Researcher: The target is a DUF4258 domain-containing protein from Sulfolobaceae, possibly just one domain of it: MEVIDVIMNVIVYGSSYLVDRLGFKIRAENADDPLTINFFEKTKADILTEGVSMGRTSHYLKENENAYWIYTVRDNKEELYYINFKAKTAILYILE

The starting binder is a nanobody: EVQLVESGGGLVQAGGSLRLSCVASGIDVDDYSLAWYRQPPGNERDWVATIVGSRTEYADSVKGRFTVSRDNAKNTLYLQMNSLEPEDTATYYCWDRINNIWGQGTLVTVSS

Predicted complex (target, then binder):
């Protein structure tokens, strides 16, 4: 399966695609403290500036050969994914 | 299973430097989100630094003085601590966010 196809499915279906279809181990966190919000916003800015647009509300950025960032908006919440395809792990940050 | 072992702590004078190591097994340090926390005597654990991919963040109190890095060949996460202050005295822990695994800690004492 191509990485771009996985990224599209995460944008469309959310984190359940990674867990239920691909068997990823995921940690989801709310970005509700000042430090995590600052990390979220700085990372988002890089993705929007350097990344590839996937439509009106979504961008991805290749981190390295094994890992990608995805920024998207779902159900009026901002979501930031860090996905490692080698380790089959992901971190999801949610900013409301 | 996943294990994290910190080392490199000790007694150092204010203004000095130390490098802490966190040797990992069961995961690759390059592929995981790891963090450094510290627990000052009689206090709660405080966040120090996080690395996710190539991105690092630092607590304001250590920014500019502490640096996180990896050595993939040794599967080790480092915390380089410069310009140490007595307020940096704490037990330092390495944390695997995904598996929620902590190391045993390494004590740093900074004398005035």
């Amino acid at each position: 399966m191509e990485v771009i196809d996985v990224i599209m499915n995460v944008i469309v279906y959310g984190s359940s695609y990674l867990v239920d279809r691909l068997g990823f181990k995921i940690r989801a966190e709310n970005a509700d403290d000042p430090l995590t919000i600052n990390f979220f916003e700085k990372t988002k800015a890089d993705i929007l500036t350097e990344g590839v647009s996937m439509g009106r509300t979504s961008h991805y950025l290749k981190e390295n050969e094994n890992a990608y960032w995805i920024y998207t908006v779902r159900d009026n919440k901002e979501e930031l994914y860090y996905i490692n395809f080698k380790a089959k792990t992901a971190i999801l940050y949610i900013l409301e | 299973e996943v294990q994290l072992v910190e080392s490199g702590g000790g007694l150092v004078q204010a203004g000095g430097s130390l490098r802490l190591s966190c040797v990992a097994s069961g995961i690759d340090v390059d592929d995981y989100s790891l963090a450094w926390y510290r627990q000052p005597p009689g206090n709660e654990r405080d966040w120090v630094a996080t690395i996710v991919g190539s991105r690092t963040e630092y607590a304001d109190s250590v920014k500019g003085r502490f640096t996180v890095s990896r050595d993939n060949a040794k599967n080790t996460l480092y915390l380089q601590m410069n310009s140490l202050e007595p307020e940096d005295t704490a037990t330092y822990y390495c944390w695997d966010r995904i598996n929620n695994i902590w190391g045993q800690g390494t004590l740093v004492t900074v004398s005035s």

Where does it sit?

Modeller: All structures and outcomes here are computed predictions, not laboratory measurements. Numbering is sequential along each chain, not an antibody scheme. The binder's CDR1 lies by target N84, K86 and T89. CDR2 meets the target's helical F39 and D46 and strand residues W69 and Y82, while CDR3 covers target K25, R27, E29 and I91.

Researcher: What does R55N/E57F do in CDR2?

Modeller: Binder R55 lies against target F39, T43 and W69 and forms a salt bridge with D46; binder E57 touches F39 and pairs with K42. The variant scores below the start, with no reliable placement. Removing both charges may contribute.

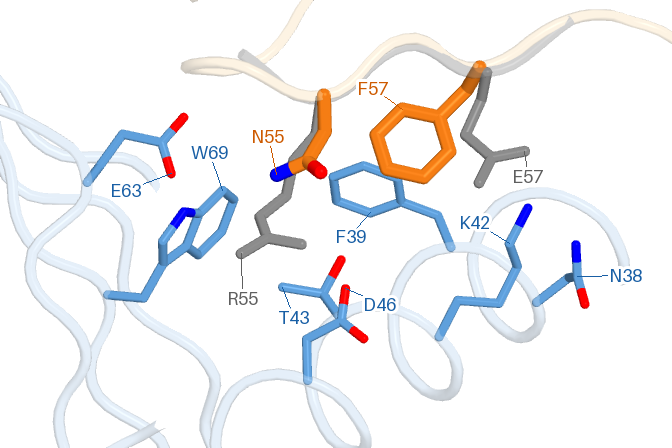
R55N/E57F overlaid on the earlier pose near target F39, K42 and D46, with old side chains gray, new ones orange and target residues blue. Only one of the repeated predictions is pictured each time, with dashes for its possible hydrogen bonds; the description keeps to bonds found in a majority of the models.

Researcher: And R55K/E57Q, at the same two salt-bridging positions?

Modeller: Predicted affinity rises sharply, making this the best design so far. Binder K55 keeps the bridge to target D46 and rests against F39, T43 and W69. Binder Q57 still touches F39 but lacks the K42 bridge, and binder W47 leaves target L35. These contacts don't explain the gain, and neither replacement can be credited alone.

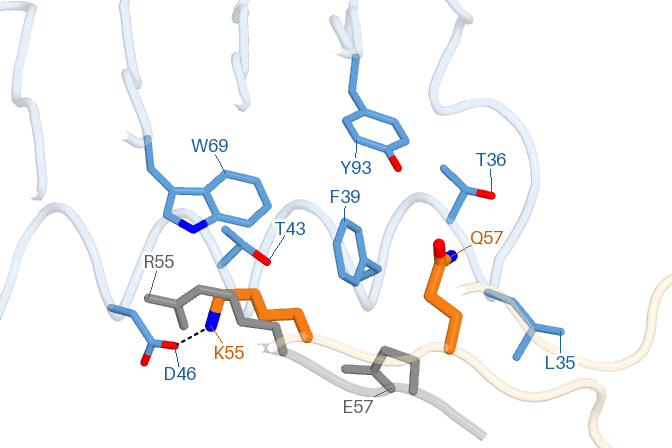
R55K/E57Q with target F39, T43, D46 and W69.

Researcher: From there, what about D31N in CDR1?

Modeller: Binder D31 hydrogen-bonds to target N84 and pairs with K86. The variant scores about level, and D31 stays. The amide loses the salt bridge but hydrogen-bonds to target N64 and makes backbone bonds with Y82 and N84, which may compensate.

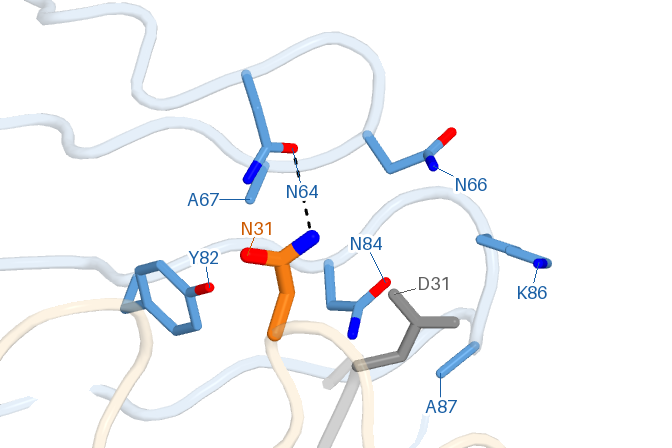
D31N with target N64, Y82, N84 and K86.

Researcher: What happens with W95E in CDR3?

Modeller: Binder W95 leans on target R27. The modelled interface improves, and E95 joins the best design so far. The glutamate forms a salt bridge with R27, and binder R97 gains a backbone hydrogen bond to it. An opposite charge apparently suits this arginine better than an aromatic ring does.

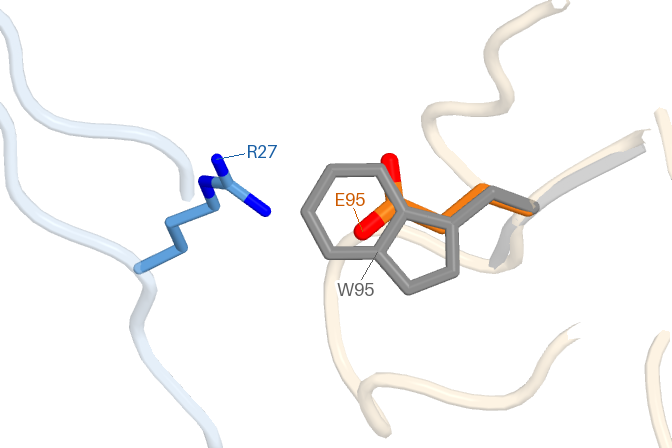
W95E beside target R27.

Researcher: How does V52L/E95S compare?

Modeller: Binder V52 sits against target W69 and Y82, and E95 holds the bridge to R27. The pair is predicted to weaken binding and is dropped. Leucine additionally reaches target F39, I91 and Y93, but serine makes no lasting contact. The lost bridge may outweigh the extra packing, though leucine could itself be costly.

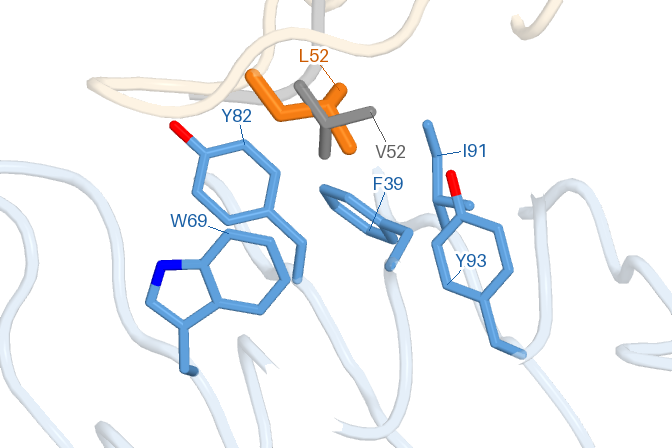
V52L with target F39, W69, Y82, I91 and Y93.

Researcher: And D31R/S33F?

Modeller: Binder D31 engages target N84 and K86, while S33 touches target I91. Predicted affinity falls steeply. Arginine puts a positive charge beside K86, and binder D28 loses its own bridge to that lysine. Phenylalanine spreads over target Y82, T89, A90 and I91, while binder I98 loses I91. Repulsion and crowding are both plausible.

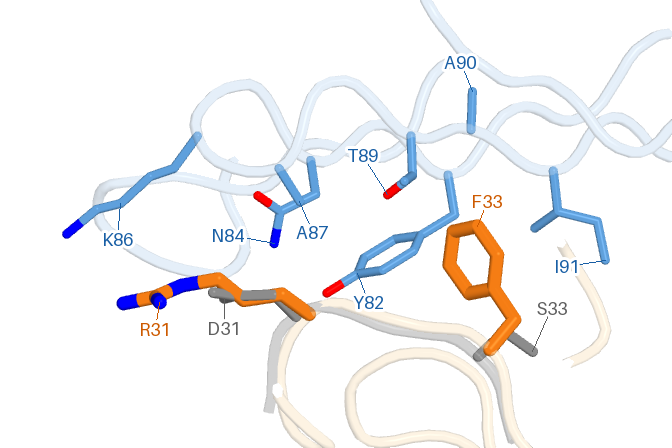
D31R/S33F with target Y82, K86, T89 and I91.

Researcher: What about G53P/Q57F?

Modeller: Binder G53 only grazes target E63 and Y82, and Q57 rests on target F39. The variant scores far below the best design so far and has no dependable pose. Proline might restrict a loop that needs glycine's flexibility, but the phenylalanine could also be responsible.

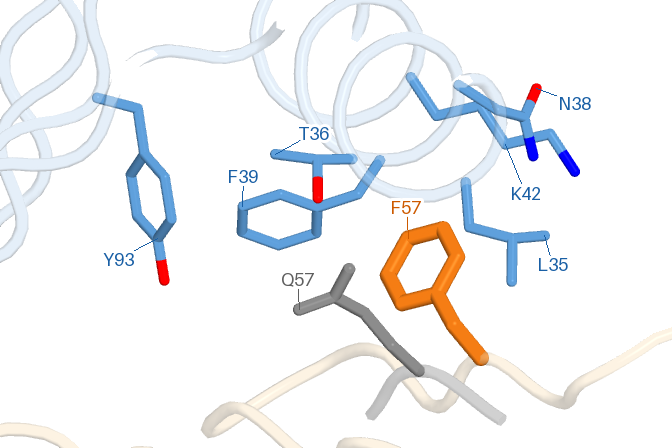
Q57F near target L35, F39 and K42.

Researcher: What does D31E do?

Modeller: It lengthens the binder acid facing target N84 and K86. Predicted affinity is essentially unchanged, so D31 remains. Glutamate keeps both partners and adds a hydrogen bond to target N66, while binder D28 loses its bridge to K86. The gain and loss may cancel.

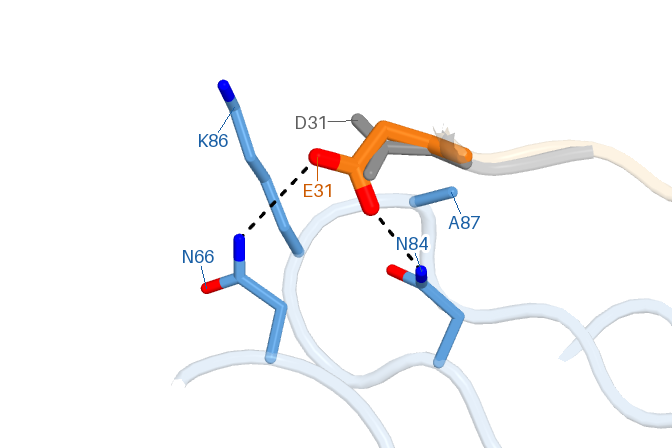
D31E with target N66, N84 and K86.

Researcher: And I98N in CDR3?

Modeller: Binder I98 nestles against target K25, T89 and I91. The modelled interface deteriorates greatly. Asparagine keeps only T89. This single replacement suggests that the patch, including the hydrocarbon stem of the lysine, needs a nonpolar partner.

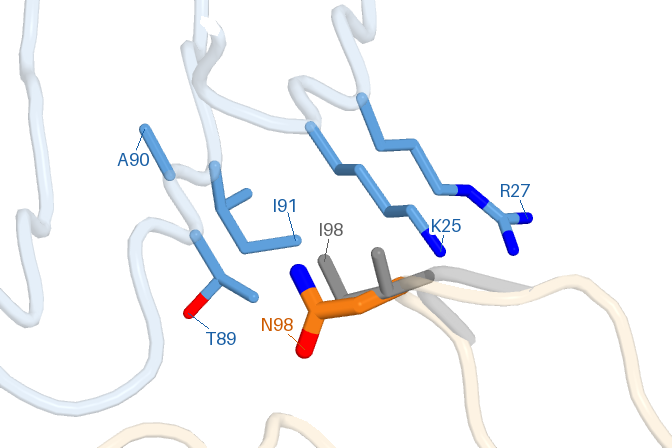
I98N with target K25, T89 and I91.

Researcher: How does S33V fare?

Modeller: Binder S33 makes a small contact with target I91. Valine is predicted to weaken binding. It touches both I91 and target Y82, but binder I98 loses I91 and binder R97 stops packing against target R27. Even modest bulk here seems to disturb CDR3.

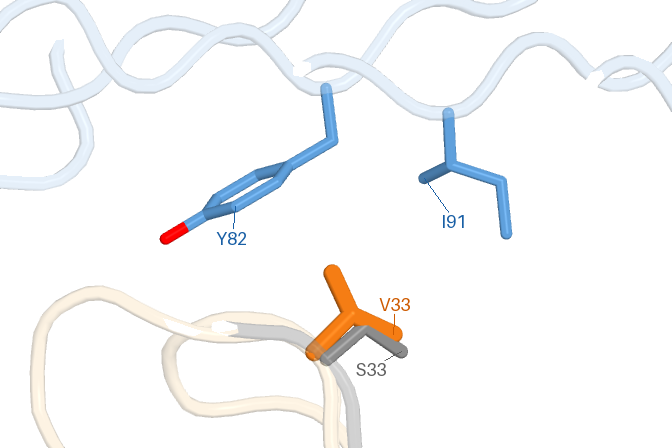
S33V beside target Y82 and I91.

Researcher: What about Q57Y/R97D?

Modeller: Binder Q57 touches target F39. Binder R97 pairs with target E29 and, despite their like charges, lies against R27 with a backbone hydrogen bond. Predicted affinity falls a long way, and no trustworthy pose emerges. Reversing the charge near E29 may hurt, but that effect can't be separated from the tyrosine's.

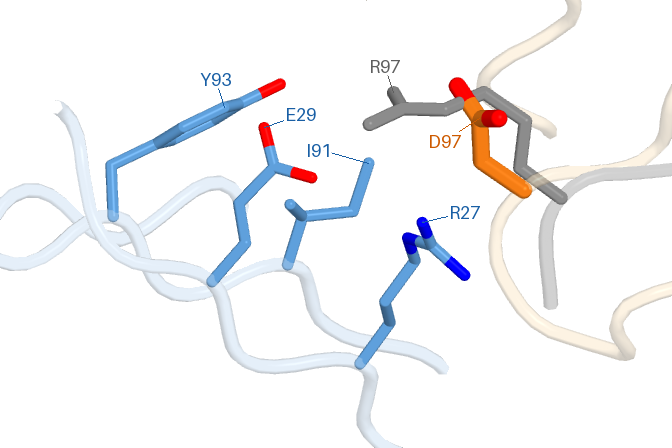
R97D near target R27 and E29.

Researcher: And R97D/N99Q?

Modeller: Besides R97's hold on target R27 and E29, this alters binder N99, which hydrogen-bonds to target K25. The variant scores far below the best design so far. Aspartate pairs with R27, but the E29 bridge disappears, as does binder E95's bridge to R27. Glutamine hardly reaches K25. The two binder acids may be competing for one arginine.

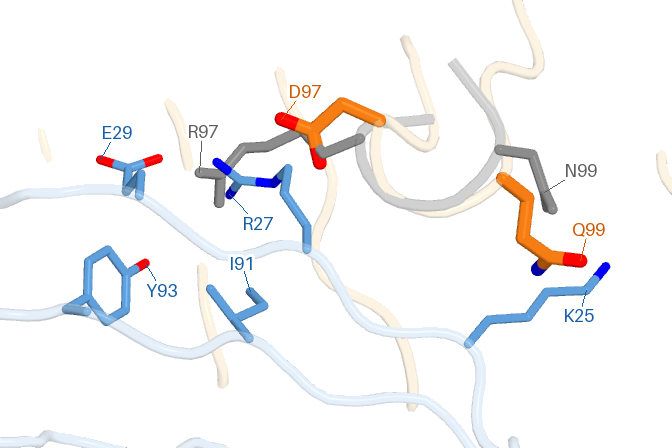
R97D/N99Q with target K25, R27 and E29.

Researcher: What does G53H/A59F do?

Modeller: Binder G53 just brushes target E63 and Y82, as binder A59 does target L35. The pair is predicted to weaken binding severely, and the binder's position becomes uncertain. A lightly touching residue may still have no room to grow, though either ring could be the obstacle.

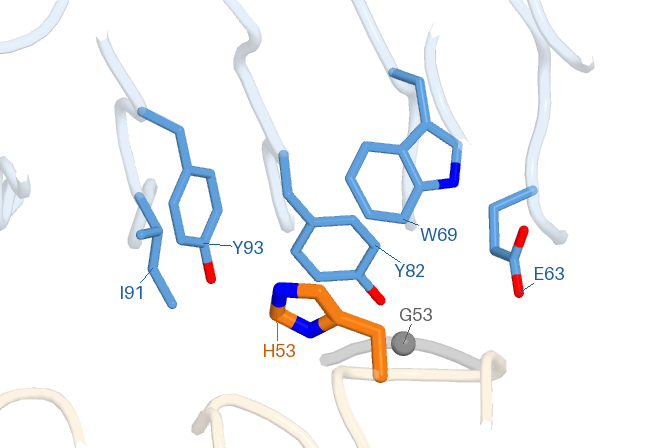
G53H near target E63, W69 and Y82.

Researcher: How about D31Y?

Modeller: This replaces the binder's partner for target N84 and K86 with a ring. The modelled interface deteriorates markedly. Tyrosine lies against target N66, N84 and K86 and hydrogen-bonds to N66, but has no salt bridge. Since neutral asparagine is tolerated, bulk is a likelier cause than lost charge alone.

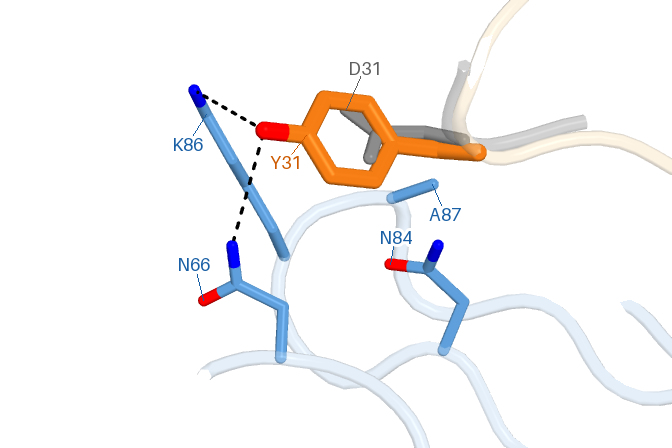
D31Y with target N66, N84 and K86.

Researcher: And Y32R next door?

Modeller: Binder Y32 covers target A87 and T89. Predicted affinity falls. Arginine retains only A87, and binder D31 trades its side-chain hydrogen bond with target N84 for a backbone one. The flat ring probably covers these small residues better than a flexible, charged chain.

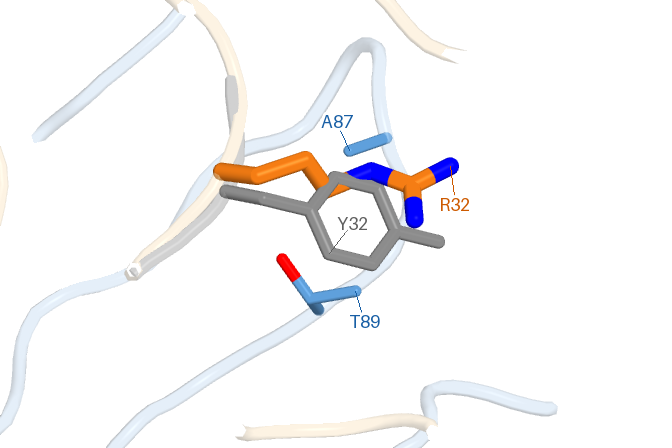
Y32R beside target A87 and T89.

Researcher: What happens with S33R?

Modeller: The binder's serine sits against target I91. With arginine, the variant scores far below the best design so far and cannot be placed with confidence. That fits the valine and phenylalanine variants in suggesting limited space, and a charge would also be awkward against isoleucine.

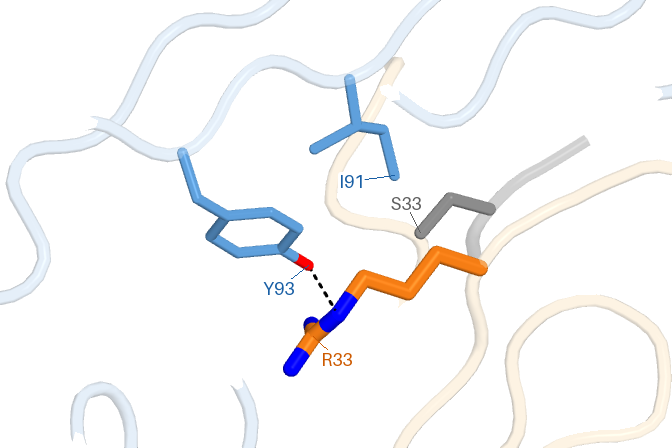
S33R near target I91 and Y93.

Researcher: What about V52W/Q57M?

Modeller: Binder V52 contacts target W69 and Y82, and Q57 contacts F39. Together the replacements are predicted to weaken binding greatly. Tryptophan adds target F39 and Y93, hydrogen-bonding to the latter, and methionine adds L35, while binder R97 loses its packing against target R27. The contacts give no clear explanation, though extra bulk may shift the binder.

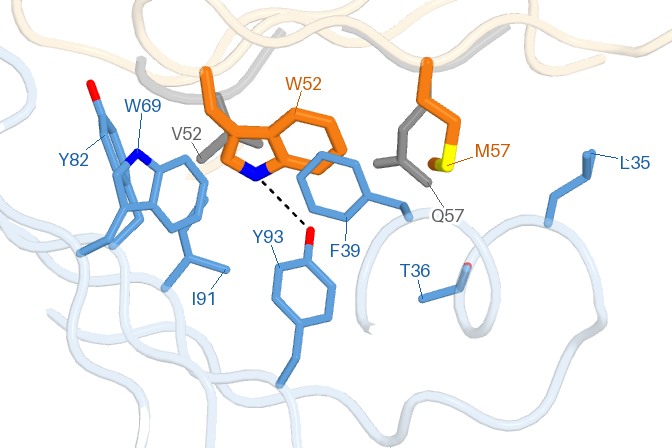
V52W/Q57M with target L35, F39, W69, Y82 and Y93.

Researcher: And D31F/Y32M?

Modeller: Binder D31 binds target N84 and K86, and Y32 covers A87 and T89. Predicted affinity falls sharply. Phenylalanine touches target N66, N84, K86 and A87 without polar bonds, methionine finds no stable partner, and binder D28 loses its K86 bridge. CDR1 probably suffers from losing both polar anchoring and its tyrosine.

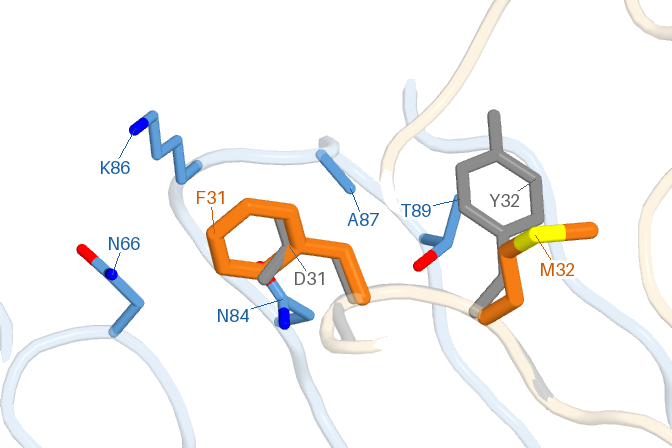
D31F/Y32M with target N84, K86, A87 and T89.

Researcher: How does D31V/S54K fare?

Modeller: Binder D31 pairs with target N84 and K86, while S54 hydrogen-bonds to target E63 through both side chain and backbone. The modelled interface deteriorates substantially. Valine merely touches target N84 and A87. Lysine keeps the backbone bond and lies against E63 without forming a salt bridge. Lost polar bonds at either position could account for the drop.

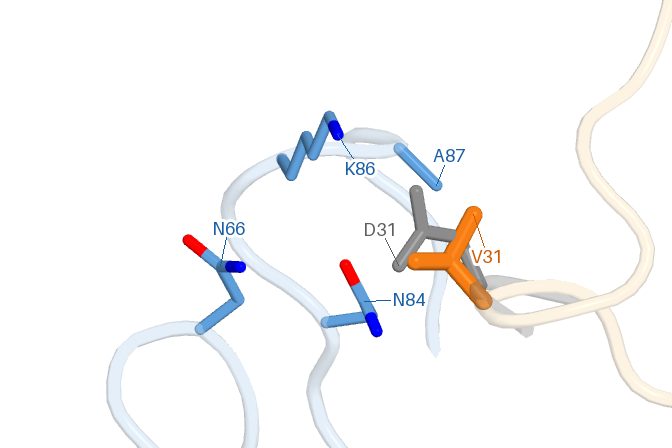
D31V with target N84, K86 and A87.

Researcher: Which design comes out best overall?

Modeller: R55K/E57Q/W95E scores far above the start, with a moderately confident predicted interface. Its sequence is: EVQLVESGGGLVQAGGSLRLSCVASGIDVDDYSLAWYRQPPGNERDWVATIVGSKTQYADSVKGRFTVSRDNAKNTLYLQMNSLEPEDTATYYCEDRINNIWGQGTLVTVSS

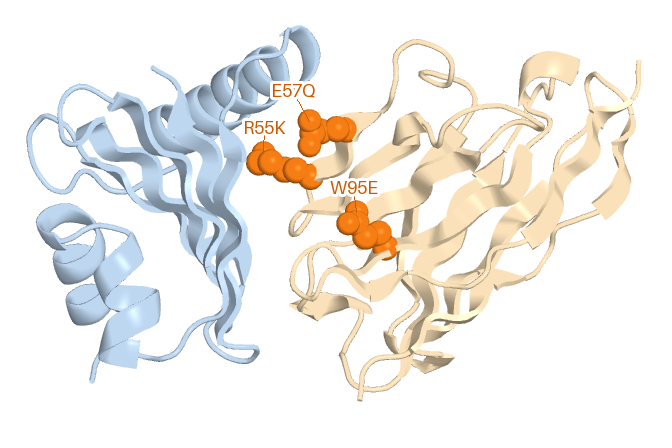
The whole final complex, with the target pale blue, the binder pale orange and the side chains that differ from the start as orange spheres.

Researcher: So what does this target want from a binder?

Modeller: The predictions favor well-placed charges around compact packing. In CDR3, that means an acid at binder 95 for target R27 and nonpolar I98 against target K25, T89 and I91. Binder R97, paired with target E29, and N99, bonded to K25, look worth keeping, though neither is changed alone.

In CDR2, they favor K55 with Q57, reaching target D46 and F39, alongside V52 on the target's W69 and Y82, G53, and S54 bonded to target E63. This evidence all comes from paired replacements.

In CDR1, they favor aspartate, glutamate or asparagine at binder 31 by target N84 and K86, with binder D28 also bridging to that lysine, Y32 over target A87 and T89, and a small residue at 33.

They argue against rings at binder 31, bulk at 33 and a polar residue at 98. With less certainty, they also disfavor enlarging 52 or 53, aromatics at 57 and an acid at 97. Touching more of this target does not by itself raise predicted affinity.